Shaping a minibinder against coenzyme PQQ synthesis protein D

The starting design is a 64-residue minibinder with three helices and a short strand, modelled against coenzyme PQQ synthesis protein D from Metabacillus litoralis.

Target sequence: MKQITLQSVITGKKEIVAADMDGETVMMGIETGKYYNLGKMGGVIWTLVEQPVSVEAVIEQLLGKYEVTRRQCEEEVLSFLNSLDKEGLLEVQ

Starting design: QILKLRELFNLKTGELSPEDRKLLIEAVKRAREGHPENPKNPGHPDLDAVKNVFKEIIKKIFKR

Predicted structure:
């Protein structure tokens, strides 16, 4: 079982249906019968992983847009991506 | 003020009701019938039609 690291290349699964709800991204998994509210920043990440991308690249893009420390960004992004992966929402190469 | 990223990265999940899941499945099935064979991304039927059903379900769940 792979762990997501800064060097991981990830993609969001294509079968997930997503929509915007007041700037938050909500998704529904037909196969799981679950819904997922990613929030505003989770929605930003979901857009960034629409095509295969490294976690490092995701972090660099967020650091370029937001005033956060690299350390905090890395911790939160990795935690969030692991949550998505635990729910079966990511493909990890 | 220091904005905490944890509050911005918030994954909440829940279960769709059997009725809502059925509505979503049927919407996706109908949208896929307009596509010849399973395309490279079978999770992308006519997204506009599916998103309308999706948004109606969201209104019920989040009372919006």
């Amino acid at each position: 079982m792979k762990q997501i690291t800064l060097q991981s290349v990830i993609t969001g699964k294509k079968e997930i249906v997503a929509a915007d709800m007041d700037g938050e991204t909500v998704m529904m998994g037909i196969e799981t019968g679950k819904y997922y509210n990613l929030g505003k920043m989770g929605g930003v990440i979901w857009t960034l992983v629409e095509q295969p991308v490294s976690v490092e690249a995701v972090i660099e893009q967020l650091l370029g847009k937001y005033e956060v420390t690299r350390r905090q960004c890395e911790e939160e992004v990795l935690s969030f991506l692991n949550s998505l992966d635990k729910e079966g929402l990511l493909e990890v190469q | 003020q220091i904005l905490k990223l944890r509050e911005l990265f918030n994954l909440k999940t829940g279960e769709l009701s059997p009725e809502d899941r059925k509505l979503l499945i049927e919407a996706v099935k109908r949208a896929r019938e307009g596509h010849p064979e399973n395309p490279k991304n079978p999770g992308h039927p006519d997204l506009d039609a599916v998103k309308n059903v999706f948004k109606e379900i969201i209104k019920k769940i989040f009372k919006r």

The binder's first helix and the following loop lie against the target's helices, with binder F9 among target M41, G42, I45, E76 and F80. Binder residues 12 to 14 pair with a target strand through backbone hydrogen bonds to Y35 and N37. The second and third helices cover a largely nonpolar patch that includes target V17, M21, V26, M28 and I30.

All structures and outcomes here come from computational prediction, assessed at the interface, and none is measured. Each variant is compared with the parent sequence, the best design up to that point.

The first substitution, F54V in the third helix, ranks higher. The phenylalanine touches target V17, A18, A19 and V26 through M28, whereas valine reaches only V17 and M28. A smaller nonpolar group may let the helix settle more comfortably against these strands, despite touching less of them. This variant becomes the parent sequence.

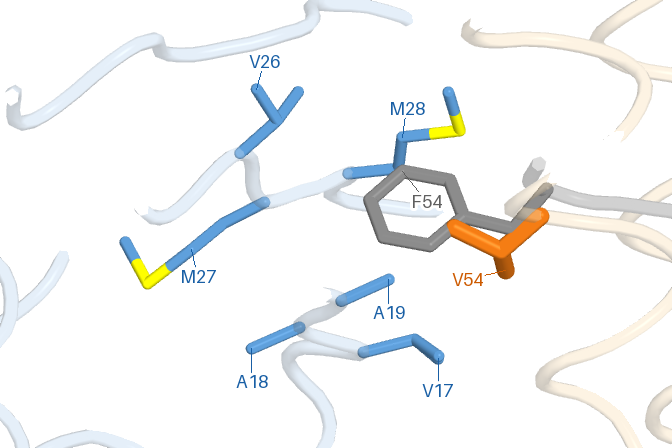
F54V beside target V17, A18, A19, V26, M27 and M28, with the old side chain gray, the new one orange and target residues blue. These views use one predicted model apiece and draw its polar contacts as dashes; some don't hold up in repeat predictions, and the text doesn't count them.

Combining L8A in the first helix with L16E in the loop after the strand gives a large predicted loss. In the parent, L8 rests on target M41, while L16 lies against target M28, G33, K34 and Y35. The variant cannot be placed reliably on the target. Shortening one leucine and putting a charge in place of the other could each undermine nonpolar packing.

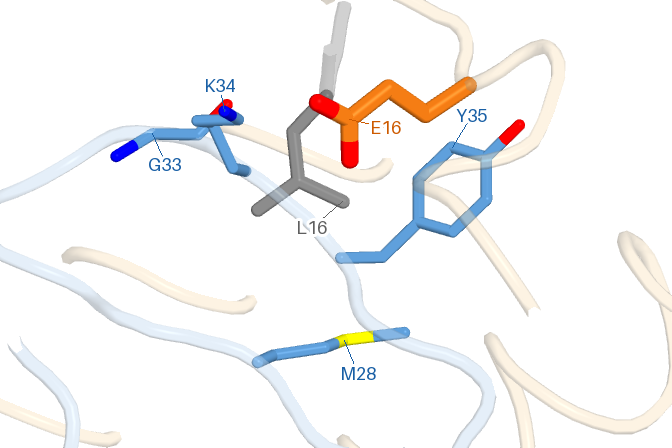
L16E near target M28, G33, K34 and Y35, with the variant laid onto the earlier design's pose.

Together, L3V, L11I and L16Y are predicted to be tolerated, with no advantage. In the first helix, position 3 trades contact with target Y66 for a backbone hydrogen bond to target Q72. In the adjoining loop, isoleucine keeps leucine's contacts with target L38, F80, S83 and L84. Tyrosine at 16 leaves target Y35 but stays on M28 and hydrogen bonds to the G29 backbone, so this site can apparently house an aromatic ring. The parent is retained.

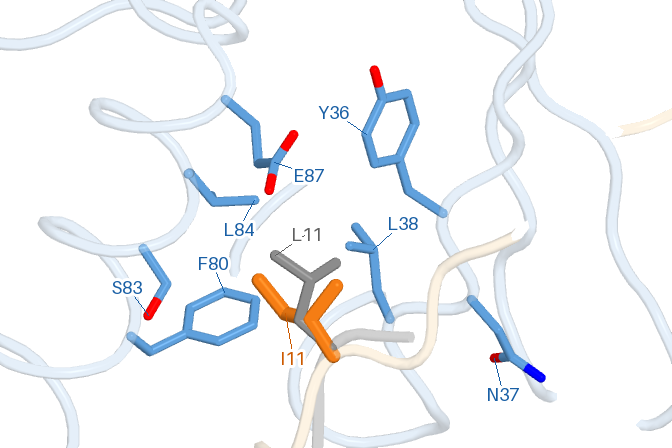
L11I among target Y36, N37, L38, F80, S83, L84 and E87.

The pair R6K and K12S leaves the ranking essentially unchanged. Lysine in the first helix still touches target E76, though without arginine's salt bridge. Serine in the strand keeps the hydrogen bond to target N37, which is made by the backbone and needs no particular side chain. Neither is kept.

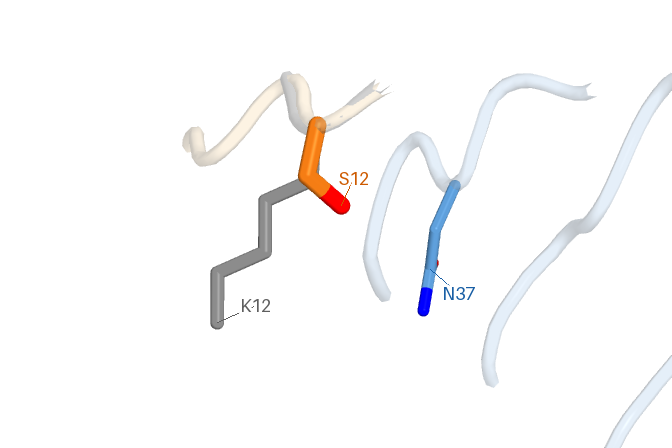
K12S next to target N37.

T13V with N41E also ranks level with the parent, which stays in place. In the strand, valine preserves threonine's contact with target Y36, as suits their similar shapes, and adds target K34 and E87. Binder loop residue N41 only grazes target K14, and the glutamate finds no lasting partner.

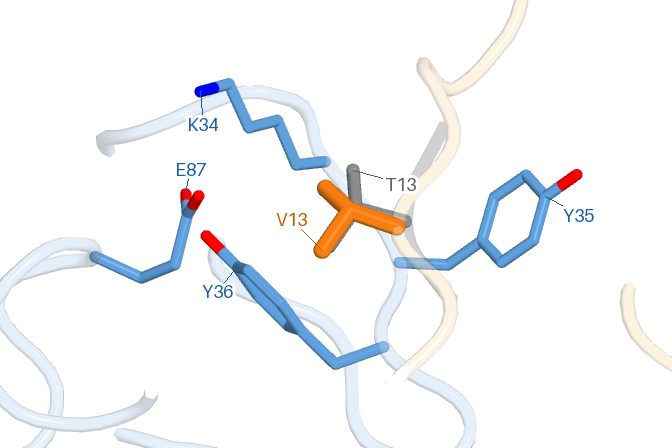
T13V with target K34, Y35, Y36 and E87.

Changing both ends of the chain, through Q1W and R64V, is disfavored by the calculation. Tryptophan settles against target E67, which glutamine hardly reached, but valine gives up arginine's contact with target M21. The loss of a long, charged side chain near target D22 and E24 may matter, although the two effects cannot be separated.

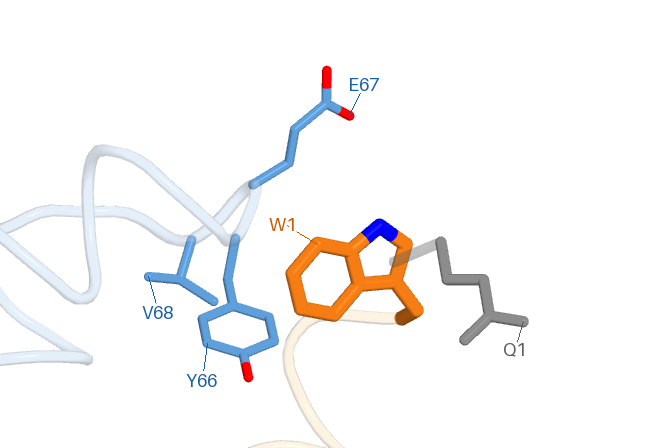
Q1W near target Y66, E67 and V68, with the old binder laid onto the new pose.

On its own, I61E in the third helix ranks lower. Isoleucine lies against target Y35, whereas glutamate makes no persistent contact. Binder R21 and I25 also lose interactions with target I30, and binder F62 leaves target V26. A carboxylate is probably a poor partner for this nonpolar surface, and its effect seems to spread to the second helix.

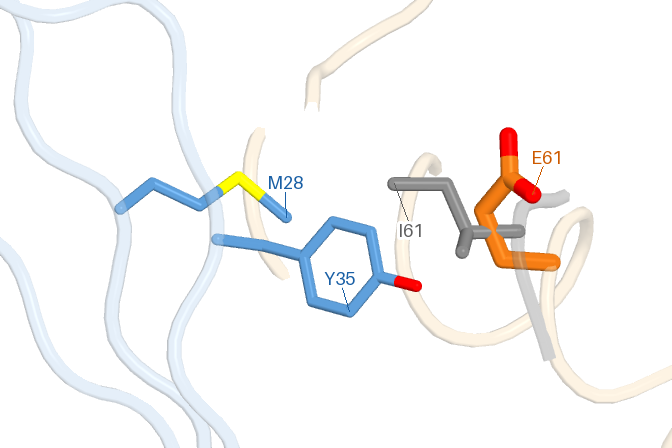
I61E beside target M28 and Y35.

V50I and I57V, both in the third helix, bring a predicted loss. The enlarged residue 50 leaves target V17 and only brushes target I30, while the shortened residue 57 no longer holds target M28. New contacts appear elsewhere, but binder R21 and I25 lose interactions with target I30. Even adding or removing single carbons seems able to disturb the fit here.

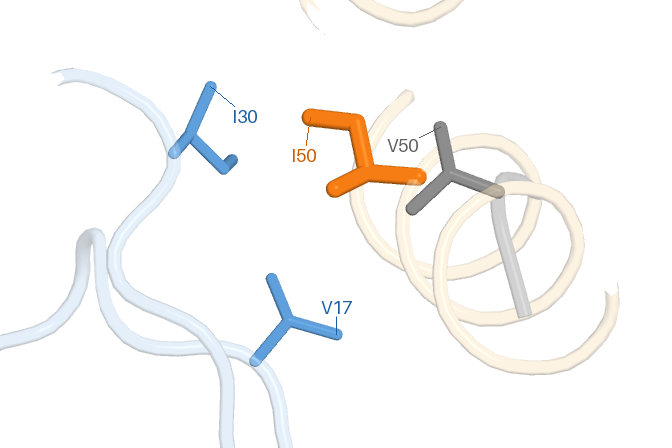
V50I with target V17 and I30.

K12Q alone makes no appreciable difference and is not adopted. The strand's backbone bond to target N37 persists, again suggesting that the lysine's charge contributes little.

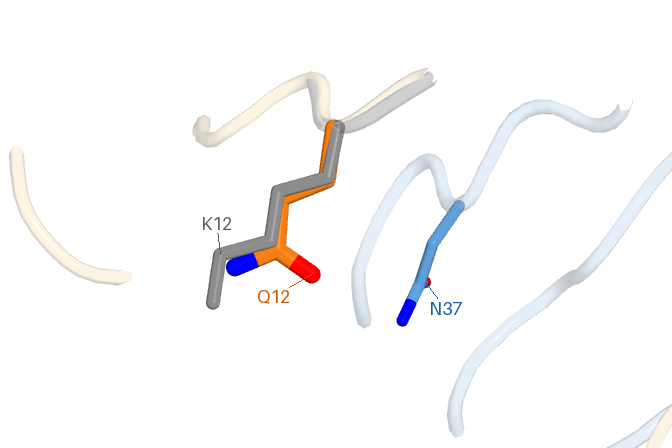
K12Q alongside target N37.

The variant carrying N10E and L16R ranks far lower. Binder N10, in the loop before the strand, only skims target N37 through G39, while L16 occupies the site bounded by target M28 and Y35. No dependable binding arrangement emerges. Both charged replacements of L16 have now accompanied a large loss, which suggests that the site needs an uncharged residue, though neither was tested alone.

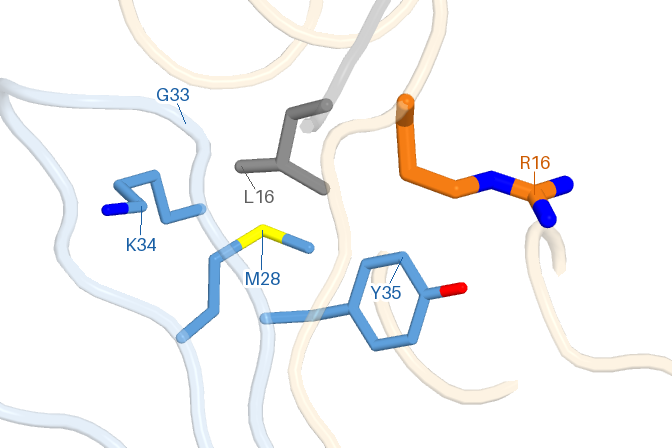
L16R near target M28, G33, K34 and Y35.

I2F, early in the first helix, is neutral in the calculation. The ring keeps isoleucine's contact with target E67 and extends to target T69 and Q72. These polar neighbors probably offer little reward for extra nonpolar surface, and the parent stands.

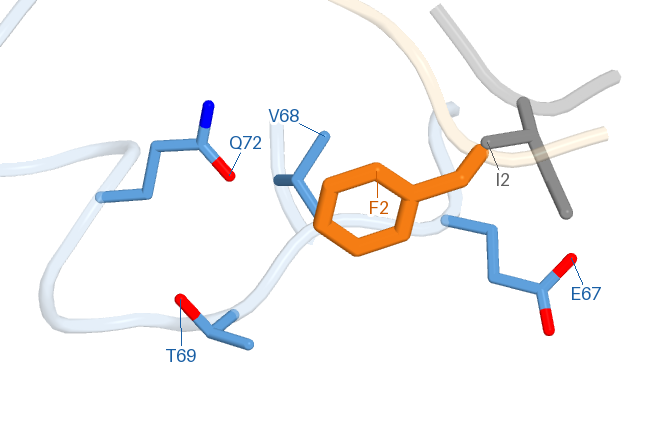
I2F with target E67, V68, T69 and Q72.

Pairing K12L with R64I is predicted to be damaging. Leucine preserves the strand's bond to target N37, and the terminal isoleucine still touches target M21, although binder F62 loses target V26. The contacts explain little. Both variants lacking R64 rank lower, hinting at a role for its charge, but each carries a second substitution.

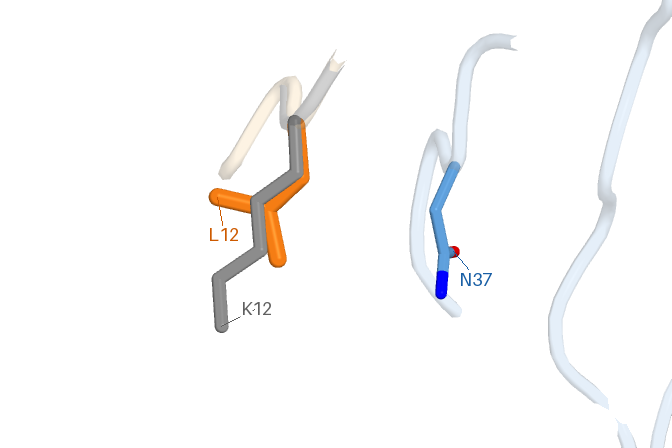
K12L next to target N37.

L11M is predicted to be tolerated, without improving on the parent. In this loop position, methionine retains target L38 and S83 but lets go of F80 and L84, while binder L5 picks up target Q72. The site seems to accept several nonpolar shapes.

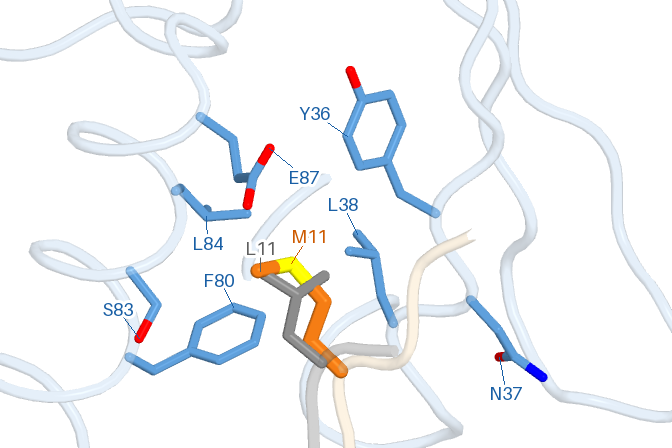
L11M with target Y36, N37, L38, F80, S83, L84 and E87.

When L11M is joined by I58M and F62M in the third helix, the result is a predicted gain. Residue 11 behaves as before. M58 keeps isoleucine's contacts with target M21 and V26 and reaches on to M28 and Y35. M62 gives up the ring's contacts with target M21, V26 and Y35 and just grazes N37. Flexible M58 may be filling room that the ring vacates. Since L11M alone is neutral, the helix pair is the likelier source of the gain, and all three enter the parent sequence.

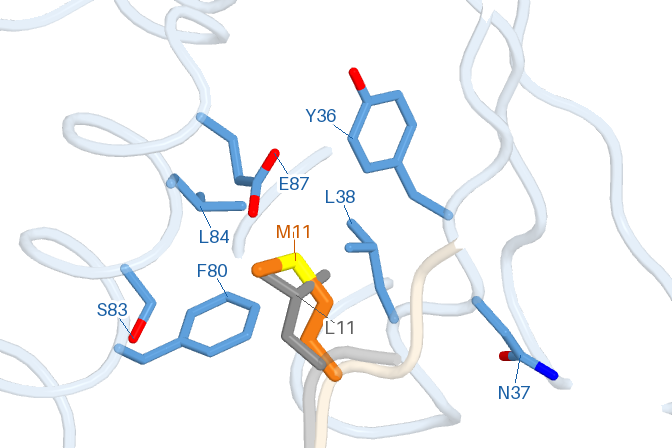
L11M, from the triple substitution, among target Y36, N37, L38, F80, S83, L84 and E87.

G14K together with R21M is strongly disfavored. In the parent, strand residue G14 bonds to the backbone of target Y35, and R21 in the second helix touches target I30 and bonds to its backbone. The variant yields no trustworthy complex. Lysine may crowd a strand position suited to glycine, and methionine cannot donate arginine's hydrogen bond, so either could be responsible.

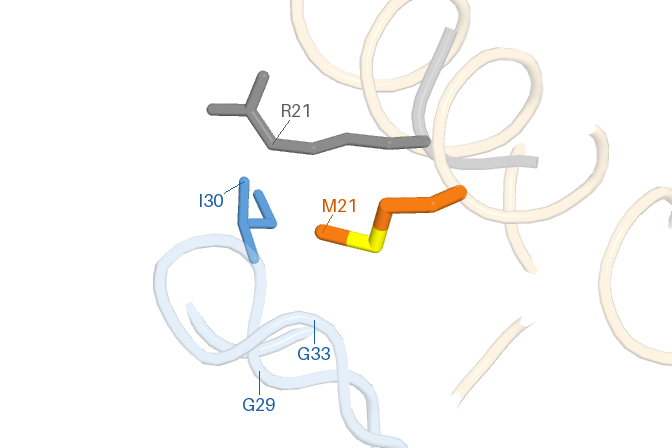
R21M near target G29, I30 and G33.

K12Q with R21Y is predicted to be advantageous. Glutamine maintains the backbone pairing with target N37. Tyrosine, like arginine, can donate a hydrogen bond, and it keeps the one to target I30 while adding contact with target G33. Binder R64 gains a salt bridge to target E24, although binder L24 and I25 slip off I30. K12Q was neutral in an earlier parent, which points toward the tyrosine. Both are carried forward.

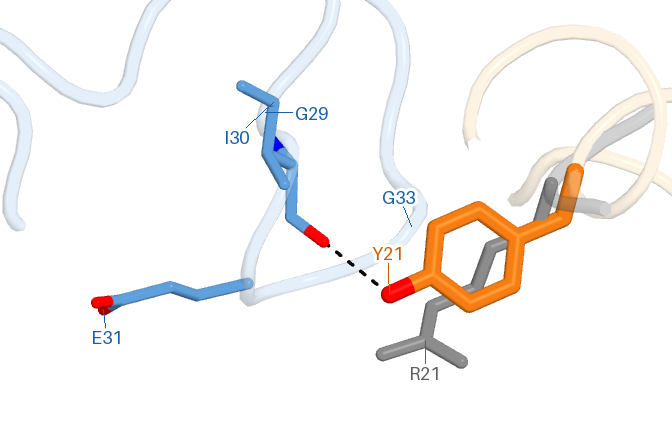
R21Y with target G29, I30, E31 and G33.

Two third-helix substitutions, K51Q and I57V, produce a large predicted loss. Residue 51 moves from target A19 to V17, valine again fails to hold target M28, and binder I61 loses target Y35. Both variants containing I57V rank lower, suggesting that isoleucine's reach matters, though the accompanying substitutions may contribute.

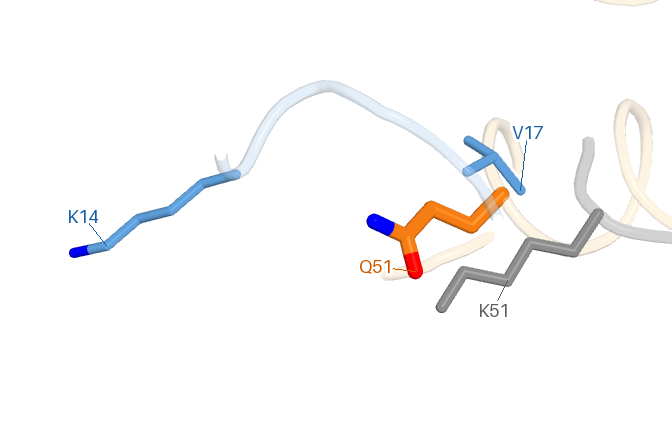
K51Q near target K14 and V17, with the old binder laid onto the new pose.

L24F with K59R ranks higher. In the second helix, leucine touches only target M28, whereas phenylalanine spans target V17, M28, G29 and I30, and binder I25 regains I30. In the third helix, arginine turns a glancing contact with target M21 into packing and forms a salt bridge with target D22. Fuller nonpolar coverage and charge pairing may both help, and both substitutions are kept.

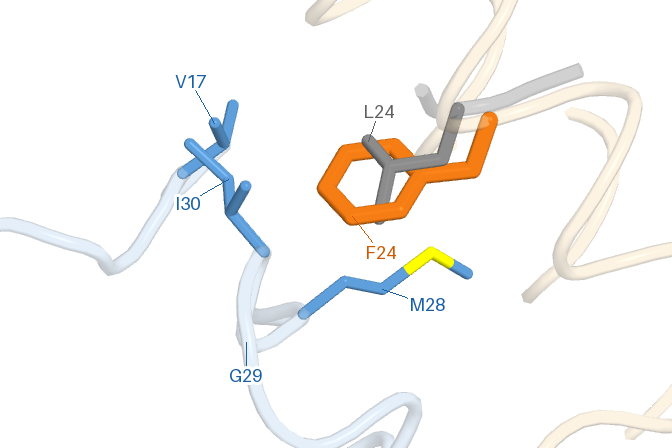
L24F against target V17, M28, G29 and I30.

This last variant is the best overall and ranks far above the starting design in the calculation. It carries L11M, K12Q, R21Y, L24F, F54V, I58M, K59R and F62M, and its interface is predicted with confidence.

Final design: QILKLRELFNMQTGELSPEDYKLFIEAVKRAREGHPENPKNPGHPDLDAVKNVVKEIMRKIMKR

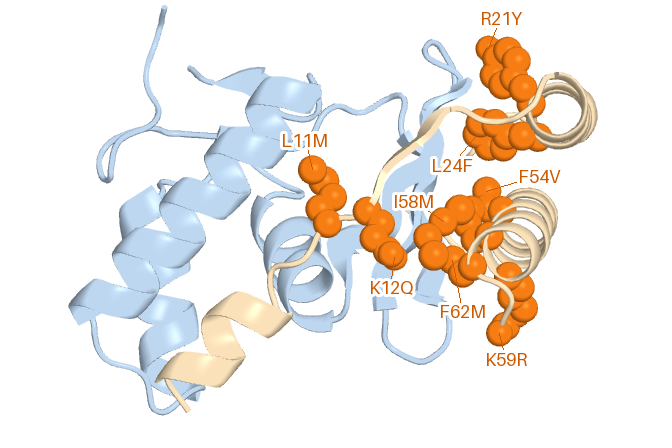
The final complex, with the target pale blue, the binder pale orange and side chains that differ from the start shown as orange spheres.

For this target, the predictions favor closely fitted nonpolar side chains around target V17, M28, I30 and Y35: phenylalanine at binder position 24, valine at 50 and 54, isoleucine at 57 and 61, methionine at 58, and leucine or tyrosine at 16. Against the target's helices, binder L5, L8 and F9 remain throughout the successive parents, and position 11 accepts leucine, isoleucine or methionine. The binder strand pairs through its backbone, keeping glycine at 14 and allowing several polar residues at 12. At the edges, the favored design has tyrosine at 21 bonding to the backbone of target I30, and arginines at 59 and 64 facing the acidic target residues D22 and E24.

The clearest thing to avoid is a negative charge at binder position 61. On the evidence of paired substitutions, the predictions also argue against charge at 16, shortening 57, nonpolar replacements at 64, and combining lysine at 14 with methionine at 21. Extra bulk near the binder's amino terminus brings no predicted benefit.